Interface mutations in a minibinder designed against a hydrogenase expression/formation protein

The target was a hydrogenase expression/formation protein from Betaproteobacteria. Its binding site was largely helical, with exposed hydrophobic side chains lying among acidic and basic ones. The binder had 84 residues. All structures were computed, and each mutation's effect was inferred from the modelled interface rather than measured.

Target sequence: MSTQPAHSPAHQALHPLVQRLVLLTGAAVLDGADCEAWAARPGAAMLVFTEEPERFKETLDLAVIVPELHAARRGAFRVGLLPPAAARELARRYGFARWPAFVMLRDGQYLGAVDGIRDWDDYVAELDRLLAATPTRAPGIGVPVRAAGPSACA

Starting binder sequence: GPTKKEIFEEIIEEAAEELGGDVDDPEGLEILRPFVESFFDDIDFEEYFPEFDEEDKARFRKLVRILARKFRDRLRRRRRRRNQ

Backbone model:
């Protein structure tokens, strides 16, 4: 007879809008143990960094926006979702300045991050720019990617 | 007071007007409405707007504006066809 207790659910169910993101994009739900191997797979990837919606309500806004970005560039990247605990742990490796955010990778290499809630045209312009960027090594500390760069010197 | 559905319809109309749409243009509203309705088909209203206060409404207006710009070209094409 088994007296094995049920696993304590340390992992809460995803917020319904975040679950919707996963369903619409086919996202993998990742943690600190599997994110690196997942990210290293060939092709472009978007890692979505979420927080607890009660603390950062804009997480829900990004959860609605990401499926629309994915549909607008269908086939251009796969999606990995980091629930709040994993996102907080991994943010130091893929860092960004503001929550929520997503990070773009290719073949596990860092392309850049888009943080904060942006206008639609800004999201599309940044996404297209990052998808065309030359990959670099994954930084230990991310550099925030802004919708508008510094003013042009020339 | 107004129901949550009525507030959502006001916000949709505001977004369509802001994008240069005609608020009397039923096609513009019909582009945005299914998008907003699909958004809430999967979500209990209370889950997205637990307090439904002015901050939540402002976030929702901003979100609708962001996504309505995705459909901006469709709205403009519909207006051009009507003016032929």
């Amino acid at each position: 007879m088994s007296t094995q207790p049920a696993h304590s659910p340390a992992h809460q169910a995803l917020h319904p809008l975040v679950q919707r993101l996963v369903l619409l994009t086919g996202a993998a739900v990742l943690d600190g143990a599997d994110c690196e191997a997942w990210a290293a797979r060939p092709g472009a990837a978007m890692l979505v960094f979420t927080e607890e919606p009660e603390r950062f309500k804009e997480t829900l806004d990004l959860a609605v926006i990401v499926p629309e970005l994915h549909a607008a560039r269908r086939g251009a990247f796969r999606v990995g979702l980091l629930p709040p605990a994993a996102a907080r742990e991994l943010a130091r490796r893929y860092g960004f300045a503001r929550w929520p955010a997503f990070v773009m990778l290719r073949d596990g290499q860092y392309l850049g991050a888009v943080d904060g809630i942006r206008d639609w045209d800004d999201y599309v312009a940044e996404l297209d720019r990052l998808l065309a960027a030359t990959p670099t090594r994954a930084p230990g500390i991310g550099v925030p990617v802004r919708a508008a760069g510094p003013s042009a010197c020339a | 007071g107004p129901t949550k559905k009525e507030i959502f319809e006001e916000i949709i109309e505001e977004a369509a007007e802001e994008l240069g749409g005609d608020v009397d243009d039923p096609e513009g509203l019909e582009i945005l409405r299914p998008f907003v309705e699909s958004f809430f088909d999967d979500i209990d209203f209370e889950e997205y707007f637990p307090e439904f206060d002015e901050e939540d409404k402002a976030r929702f207006r901003k979100l609708v504006r962001i996504l309505a710009r995705k459909f901006r070209d469709r709205l403009r094409r519909r207006r051009r066809r009507r003016n032929q």

Each step was compared with the parent sequence, the best design up to that point. Mutated residues belong to the binder, and their contact partners to the target.

Step 1. F39R/Y48G replaced Phe39, which lay against target Val64, and loop residue Tyr48, which covered Leu17 and Leu60 and hydrogen-bonded to Asp61. Carrying both mutations, the binder was predicted to attach far less firmly. No reliable complex emerged, plausibly because a hydrophobic patch lost two aromatic partners.

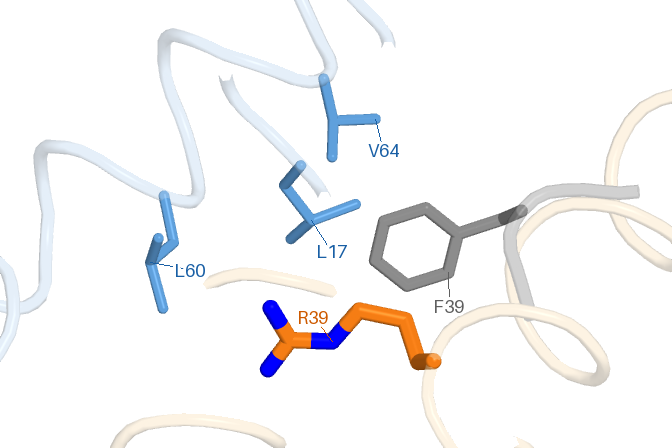
F39R overlaid on the parent pose near Leu17, Leu60 and Val64, with the old side chain gray, the new one orange and target residues blue. In every panel, a dashed line is a polar contact in that particular model; the text goes by what most predictions agree on, which may be fewer bonds.

Step 2. K70R changed a helix 3 lysine that rested on target Trp120 and formed a salt bridge with Glu68. Following K70R, modelled binding was about as strong as before, and the parent was retained. Arginine kept both interactions and reached Ala72, suggesting that either long cation suited this position.

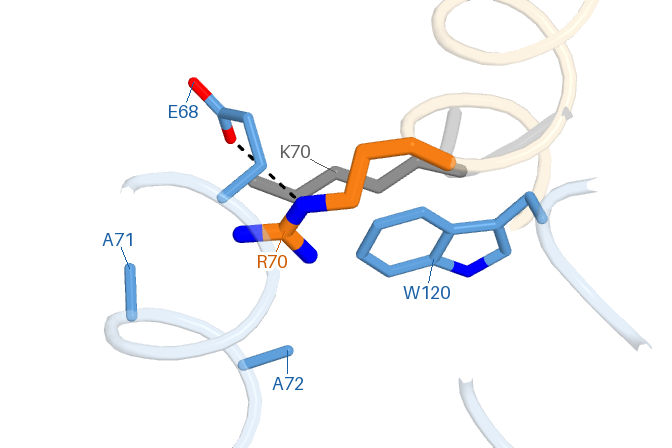
K70R beside target Glu68, Ala71, Ala72 and Trp120.

Step 3. R59V/L67F/R69Q/K70R altered helix 3, where Arg59 paired with target Asp61, Arg69 paired with Asp119, and Leu67 and Lys70 contacted Glu68 and Trp120. The combination was expected to lower affinity sharply. The binder could not be placed with confidence. K70R alone had been tolerated, pointing to the removed salt bridges or the bulkier Phe67.

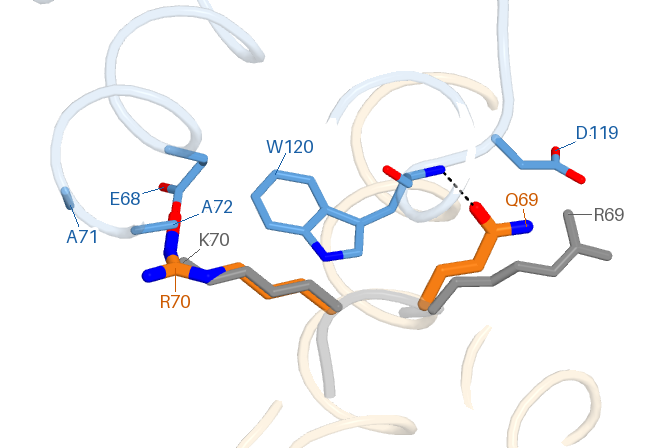
K70R and R69Q with target Glu68, Asp119 and Trp120.

Step 4. I43W/L67I exchanged Ile43 in helix 2, which grazed target Leu17, and Leu67, which sat against Glu68 and Trp120. So modified, the binder was predicted to bind far less readily. Its position became uncertain; the large indole or the β-branched isoleucine may have fitted poorly.

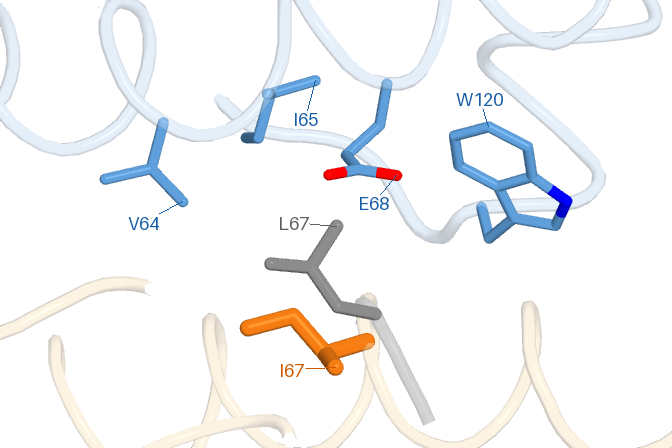
L67I near target Val64, Ile65, Glu68 and Trp120.

Step 5. S38Q/F39M/I43W/L67Q changed Ser38, which had no lasting contact, along with Phe39 (on target Val64), Ile43 (near Leu17) and Leu67 (on Glu68 and Trp120). In predicted binding, the variant was far inferior to the parent sequence. No dependable arrangement was found, perhaps because three hydrophobic side chains were reshaped at once.

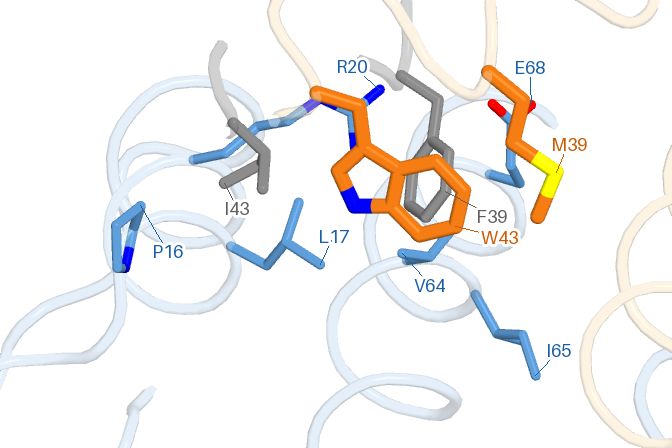
I43W and F39M facing target Leu17, Arg20 and Val64.

Step 6. D56E lengthened a helix 3 aspartate that formed a salt bridge with target Lys57. The computed affinity trailed that of the parent sequence by a wide margin. Glu56 only brushed Lys57, so the extra methylene apparently misplaced the carboxylate in this sequence background.

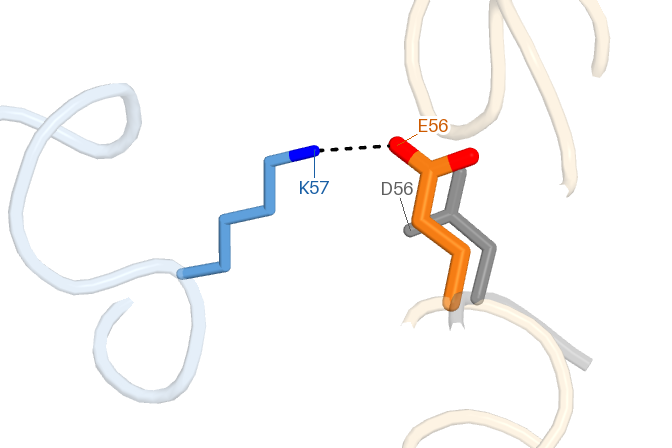
D56E next to target Lys57.

Step 7. D42E/E46L/K62R/K70R changed Asp42 (paired with target Arg20), Glu46 (no lasting contact), Lys62 (against Ile117) and Lys70 (on Glu68 and Trp120). Carrying these mutations, the binder was predicted to attach more firmly, and it became the parent. Leu46 covered Pro16, Leu17 and Arg20, while Glu42 kept the salt bridge and lay along Arg20. Arg62 hydrogen-bonded to the Ile117 backbone, and Arg70 reached Ala72. The added packing and hydrogen bond probably helped, although no mutation could be credited individually.

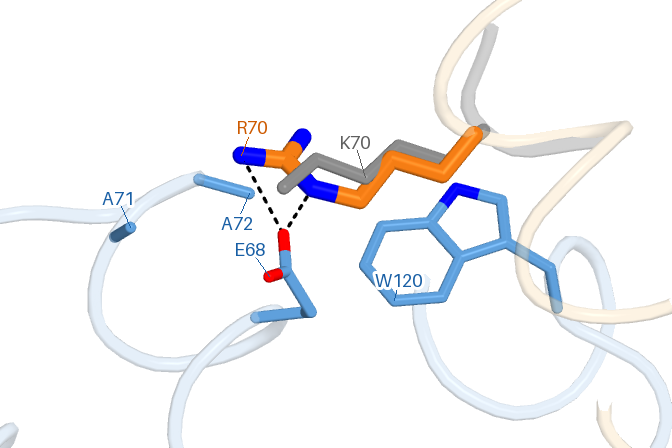
K70R with target Glu68, Ala71, Ala72 and Trp120.

Step 8. P50S/R59W/R62A/L67A replaced loop residue Pro50 (against target Lys57), Arg59 (bonded to Asp61 and the Lys57 backbone), Arg62 (bonded to Ile117) and Leu67 (against Glu68). Following these changes, modelled binding was much weaker. No convincing complex formed, consistent with losing both arginines' polar interactions and shortening Leu67.

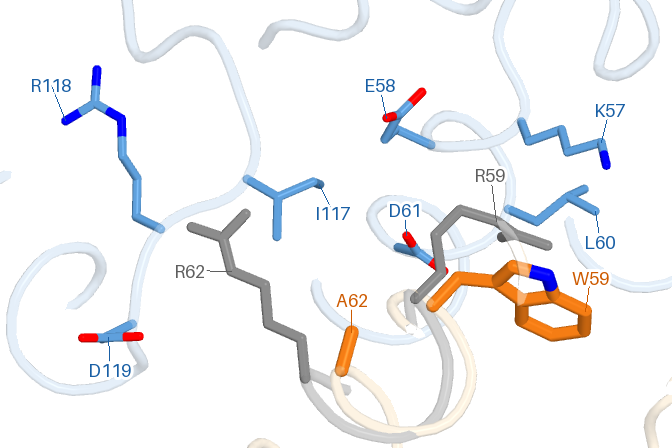
R59W and R62A overlaid on the parent pose near target Lys57, Asp61 and Ile117.

Step 9. R59V removed the arginine that paired with target Asp61 and hydrogen-bonded to the Lys57 backbone. This mutation was expected to reduce affinity greatly. Valine still touched Lys57 but could form neither bond. Binder Glu42 and Leu46 also lost contacts, suggesting that Arg59 helped to position the wider interface.

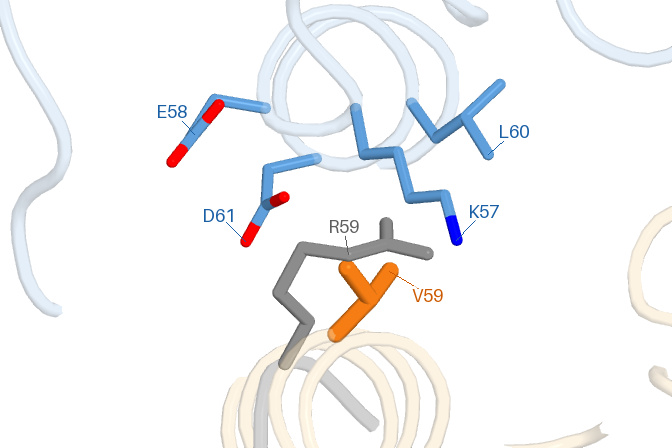
R59V beside target Lys57, Glu58, Leu60 and Asp61.

Step 10. E47G removed a loop side chain that touched target Pro16, at a position whose backbone hydrogen-bonded to His15. The binder was predicted to bind about as readily as before, and the parent was kept. Gly47 preserved the backbone bond, which presumably made the side chain dispensable.

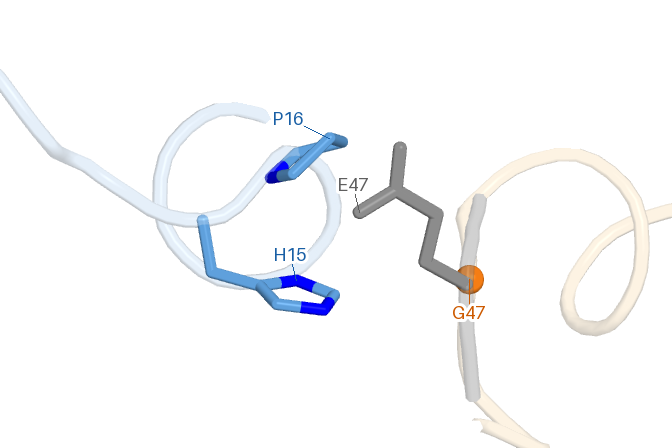
E47G near target His15 and Pro16.

Step 11. P50Y/E55Q/R62Q/L67T altered Pro50 and Glu55, which both contacted target Lys57, Glu55 through a salt bridge, as well as Arg62 (on Ile117) and Leu67 (on Glu68). In modelled binding, the variant fell far below the parent sequence. Its placement was unreliable, and the effects of removing two charges, a proline and a leucine could not be separated.

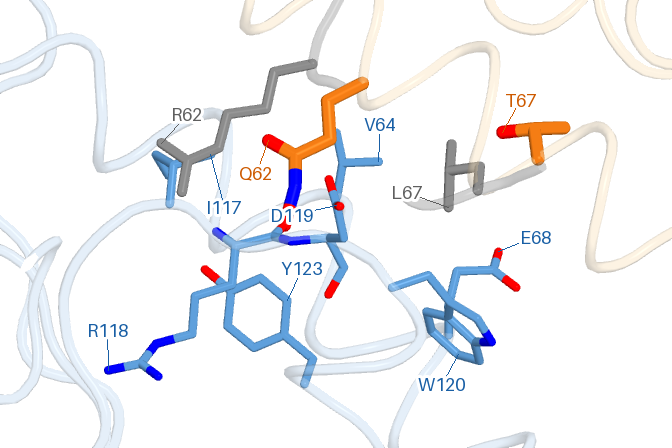
R62Q and L67T near target Val64, Glu68, Ile117 and Trp120.

Step 12. I43F/P50D/R59W/R62S changed Ile43 (on target Leu17), Pro50 (on Lys57), Arg59 (paired with Asp61) and Arg62 (bonded to Ile117). The predicted affinity fell well short of the parent's. No trustworthy complex resulted. Given step 9, losing Arg59 may have been enough to explain this.

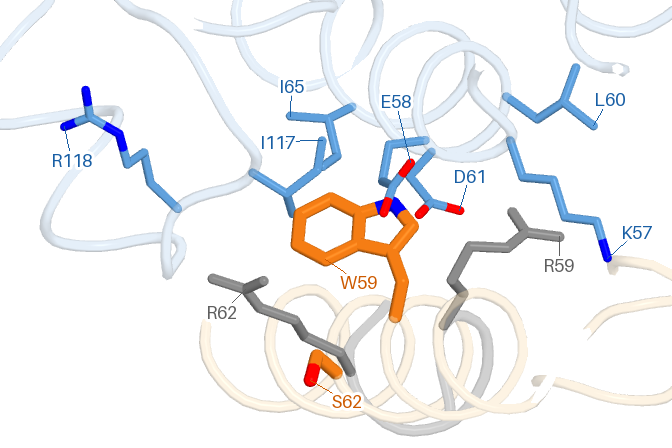
R59W and R62S overlaid on the parent pose near target Lys57, Asp61 and Ile117.

Step 13. E42Q/Y48F/E55Q/R70K changed Glu42, Glu55 and Arg70, which paired with target Arg20, Lys57 and Glu68 respectively, and Tyr48, which hydrogen-bonded to Asp61. With these mutations, the binder was predicted to attach much less firmly. Gln42 made only a hydrogen bond to Arg20, Gln55 disengaged, and Phe48 moved to His15 and Pro16. Lys70 kept its salt bridge, so the other three mutations seemed likelier causes.

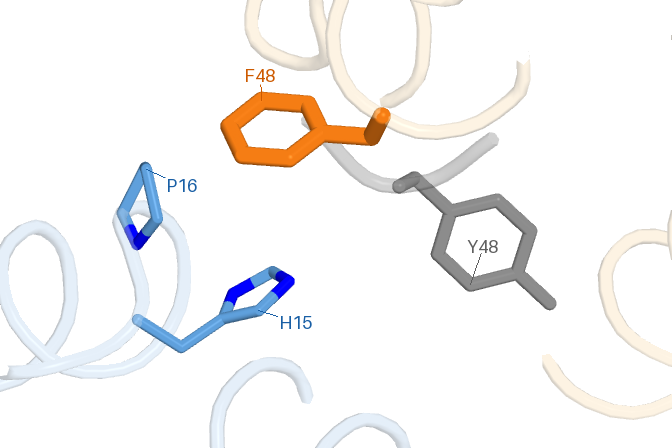
Y48F near target His15 and Pro16, with the old binder overlaid on the new pose.

Step 14. V36L/D56E changed Val36 in helix 2, which had no persistent target contact, and Asp56, which paired with target Lys57. Following these mutations, modelled binding was stronger, and the variant became the parent. Glu56 maintained the salt bridge, unlike in step 6, while Leu36 stayed off the target. Binder Phe39 gained contact with Arg20, Phe45 with Leu17 and Tyr48 with His15, but Glu42 and Leu46 lost contacts. These exchanges did not clearly explain the gain, and the effect of D56E apparently depended on the surrounding sequence.

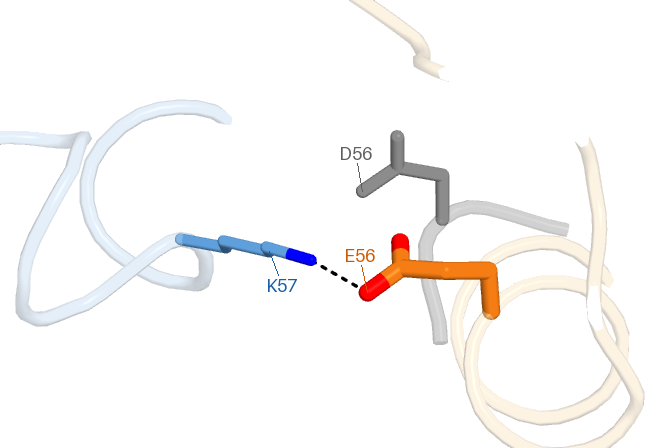
D56E beside target Lys57.

Step 15. Y48G removed the ring that now lay against target His15, Pro16 and Leu17. It was expected to lower affinity substantially. Gly48 made no lasting contact, the binder shifted, and its Ile43 and Phe45 left Leu17. The tyrosine had probably anchored this edge of the interface.

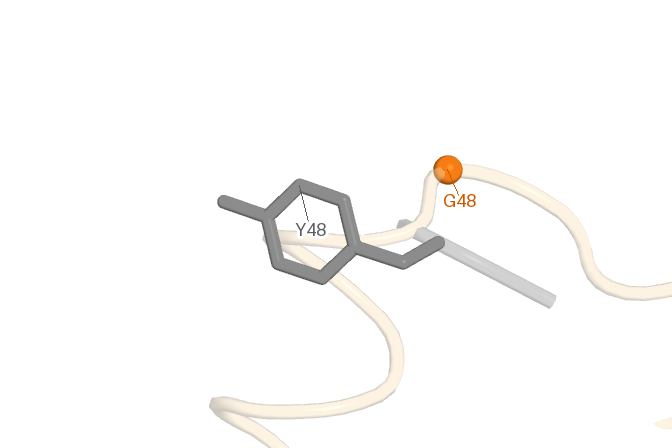
Y48G with the old binder overlaid on the new pose and no target residue near enough to draw.

Step 16. E47G removed a loop glutamate that had no stable target contact in the current parent. The binder was predicted to bind more readily, and the mutation was carried forward. Gly47 restored the backbone hydrogen bond to target His15, while binder Glu42 regained Arg20 and Leu46 returned to Pro16 and Leu17. Glycine's flexibility may have let the loop reseat, which would have offered little in step 10, where those contacts already existed.

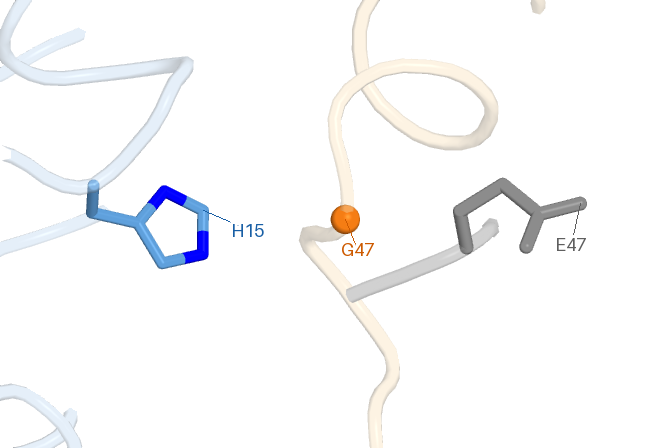
E47G next to target His15.

Step 17. E37R/D73E changed Glu37 in helix 2 and Asp73 in helix 3, neither in steady contact with the target. In predicted binding, the variant was on par with the parent sequence, which was retained. Arg37 remained unengaged. Glu73 approached the like-charged target Asp121, a repulsion possibly offset by a new salt bridge from binder Asp53 to Lys57.

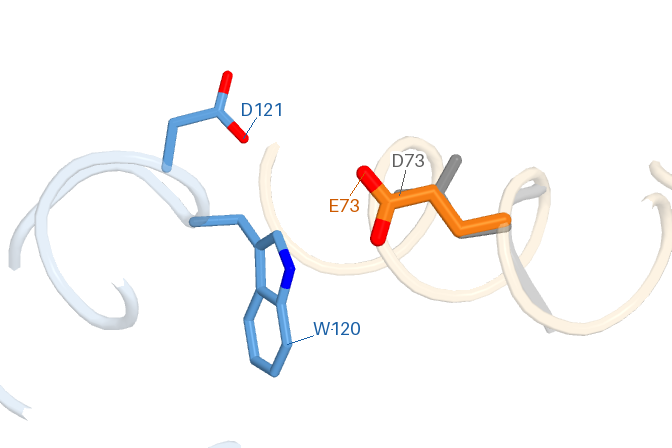
D73E near target Trp120 and Asp121.

Step 18. E55D shortened a helix 3 glutamate that now only skimmed target Lys57. The computed affinity roughly equalled that of the parent sequence, and the mutation was not adopted. Asp55 was just as peripheral and kept the charge, which probably explained the tolerance.

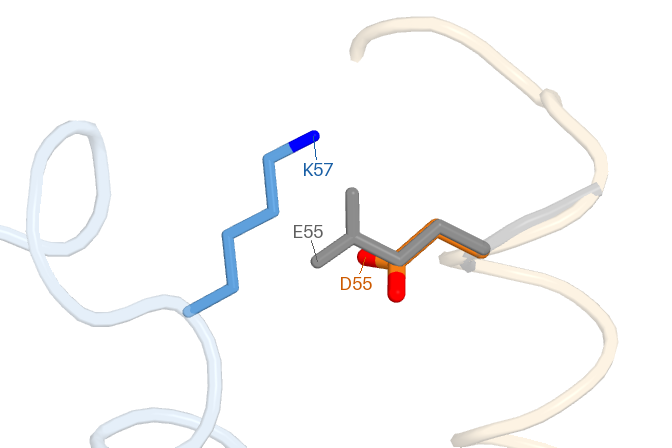
E55D beside target Lys57.

Step 19. Y48I/E55D/R62S/R70M replaced Tyr48 (on target Leu17, Leu60 and Asp61), Glu55 (near Lys57), Arg62 (bonded to Ile117) and Arg70 (paired with Glu68). Carrying them, the binder was predicted to attach far less firmly. No credible complex was obtained. Since E55D alone was neutral, loss of the tyrosine or the arginines was the likelier cause.

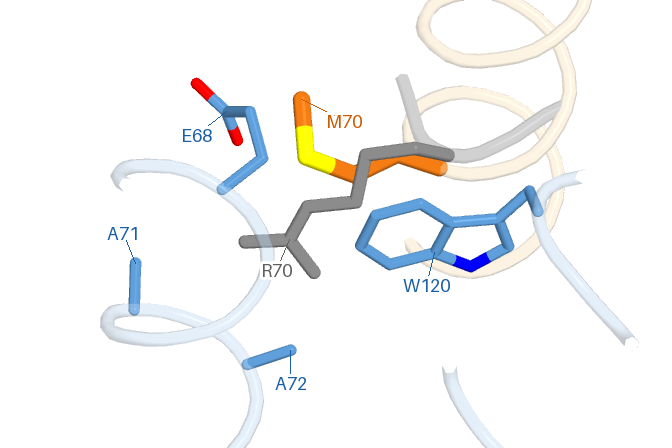
R70M overlaid on the parent pose near target Glu68, Ala72 and Trp120.

The best design was that of step 16, carrying V36L/D42E/E46L/E47G/D56E/K62R/K70R. Its interface was modelled with confidence, and its predicted binding far exceeded that of the starting design.

Final binder sequence: GPTKKEIFEEIIEEAAEELGGDVDDPEGLEILRPFLESFFDEIDFLGYFPEFDEEEKARFRRLVRILARRFRDRLRRRRRRRNQ

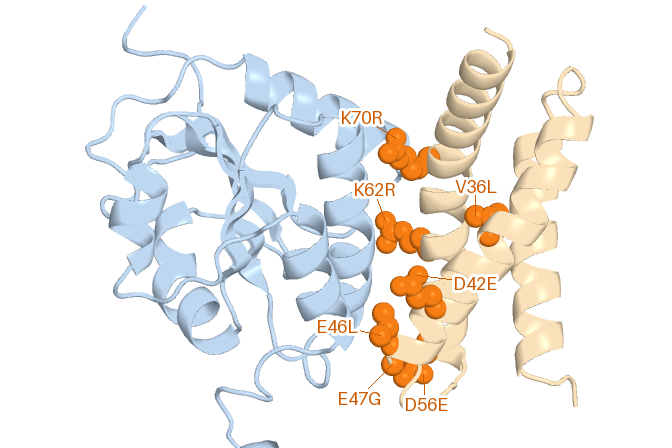
The final complex, with the target pale blue, the binder pale orange and side chains differing from the start as orange spheres.

The predictions favored hydrophobic cover from binder Phe39, Ile43, Leu46 and Tyr48 over target Pro16, Leu17, Leu60 and Val64, and from Leu63 and Ile66 over Ile65. Single mutations most clearly supported a large ring at position 48 and an arginine at 59, both bonded to target Asp61 in the final model. Around this core, the preferred binder offered acids at 42 and 56 for target Arg20 and Lys57, Arg62 for the Ile117 backbone, and a long cation at 70 for Glu68 and Trp120. Gly47 and Glu56 were favored only in certain sequence backgrounds, while the changes tried at 37, 55 and 73 made little difference when tested apart from the core. The predictions argued against stripping Tyr48 or Arg59. They also disfavored every variant that replaced Leu67, Pro50 or Arg62, or put an aromatic residue at 43, although those changes were never tested alone.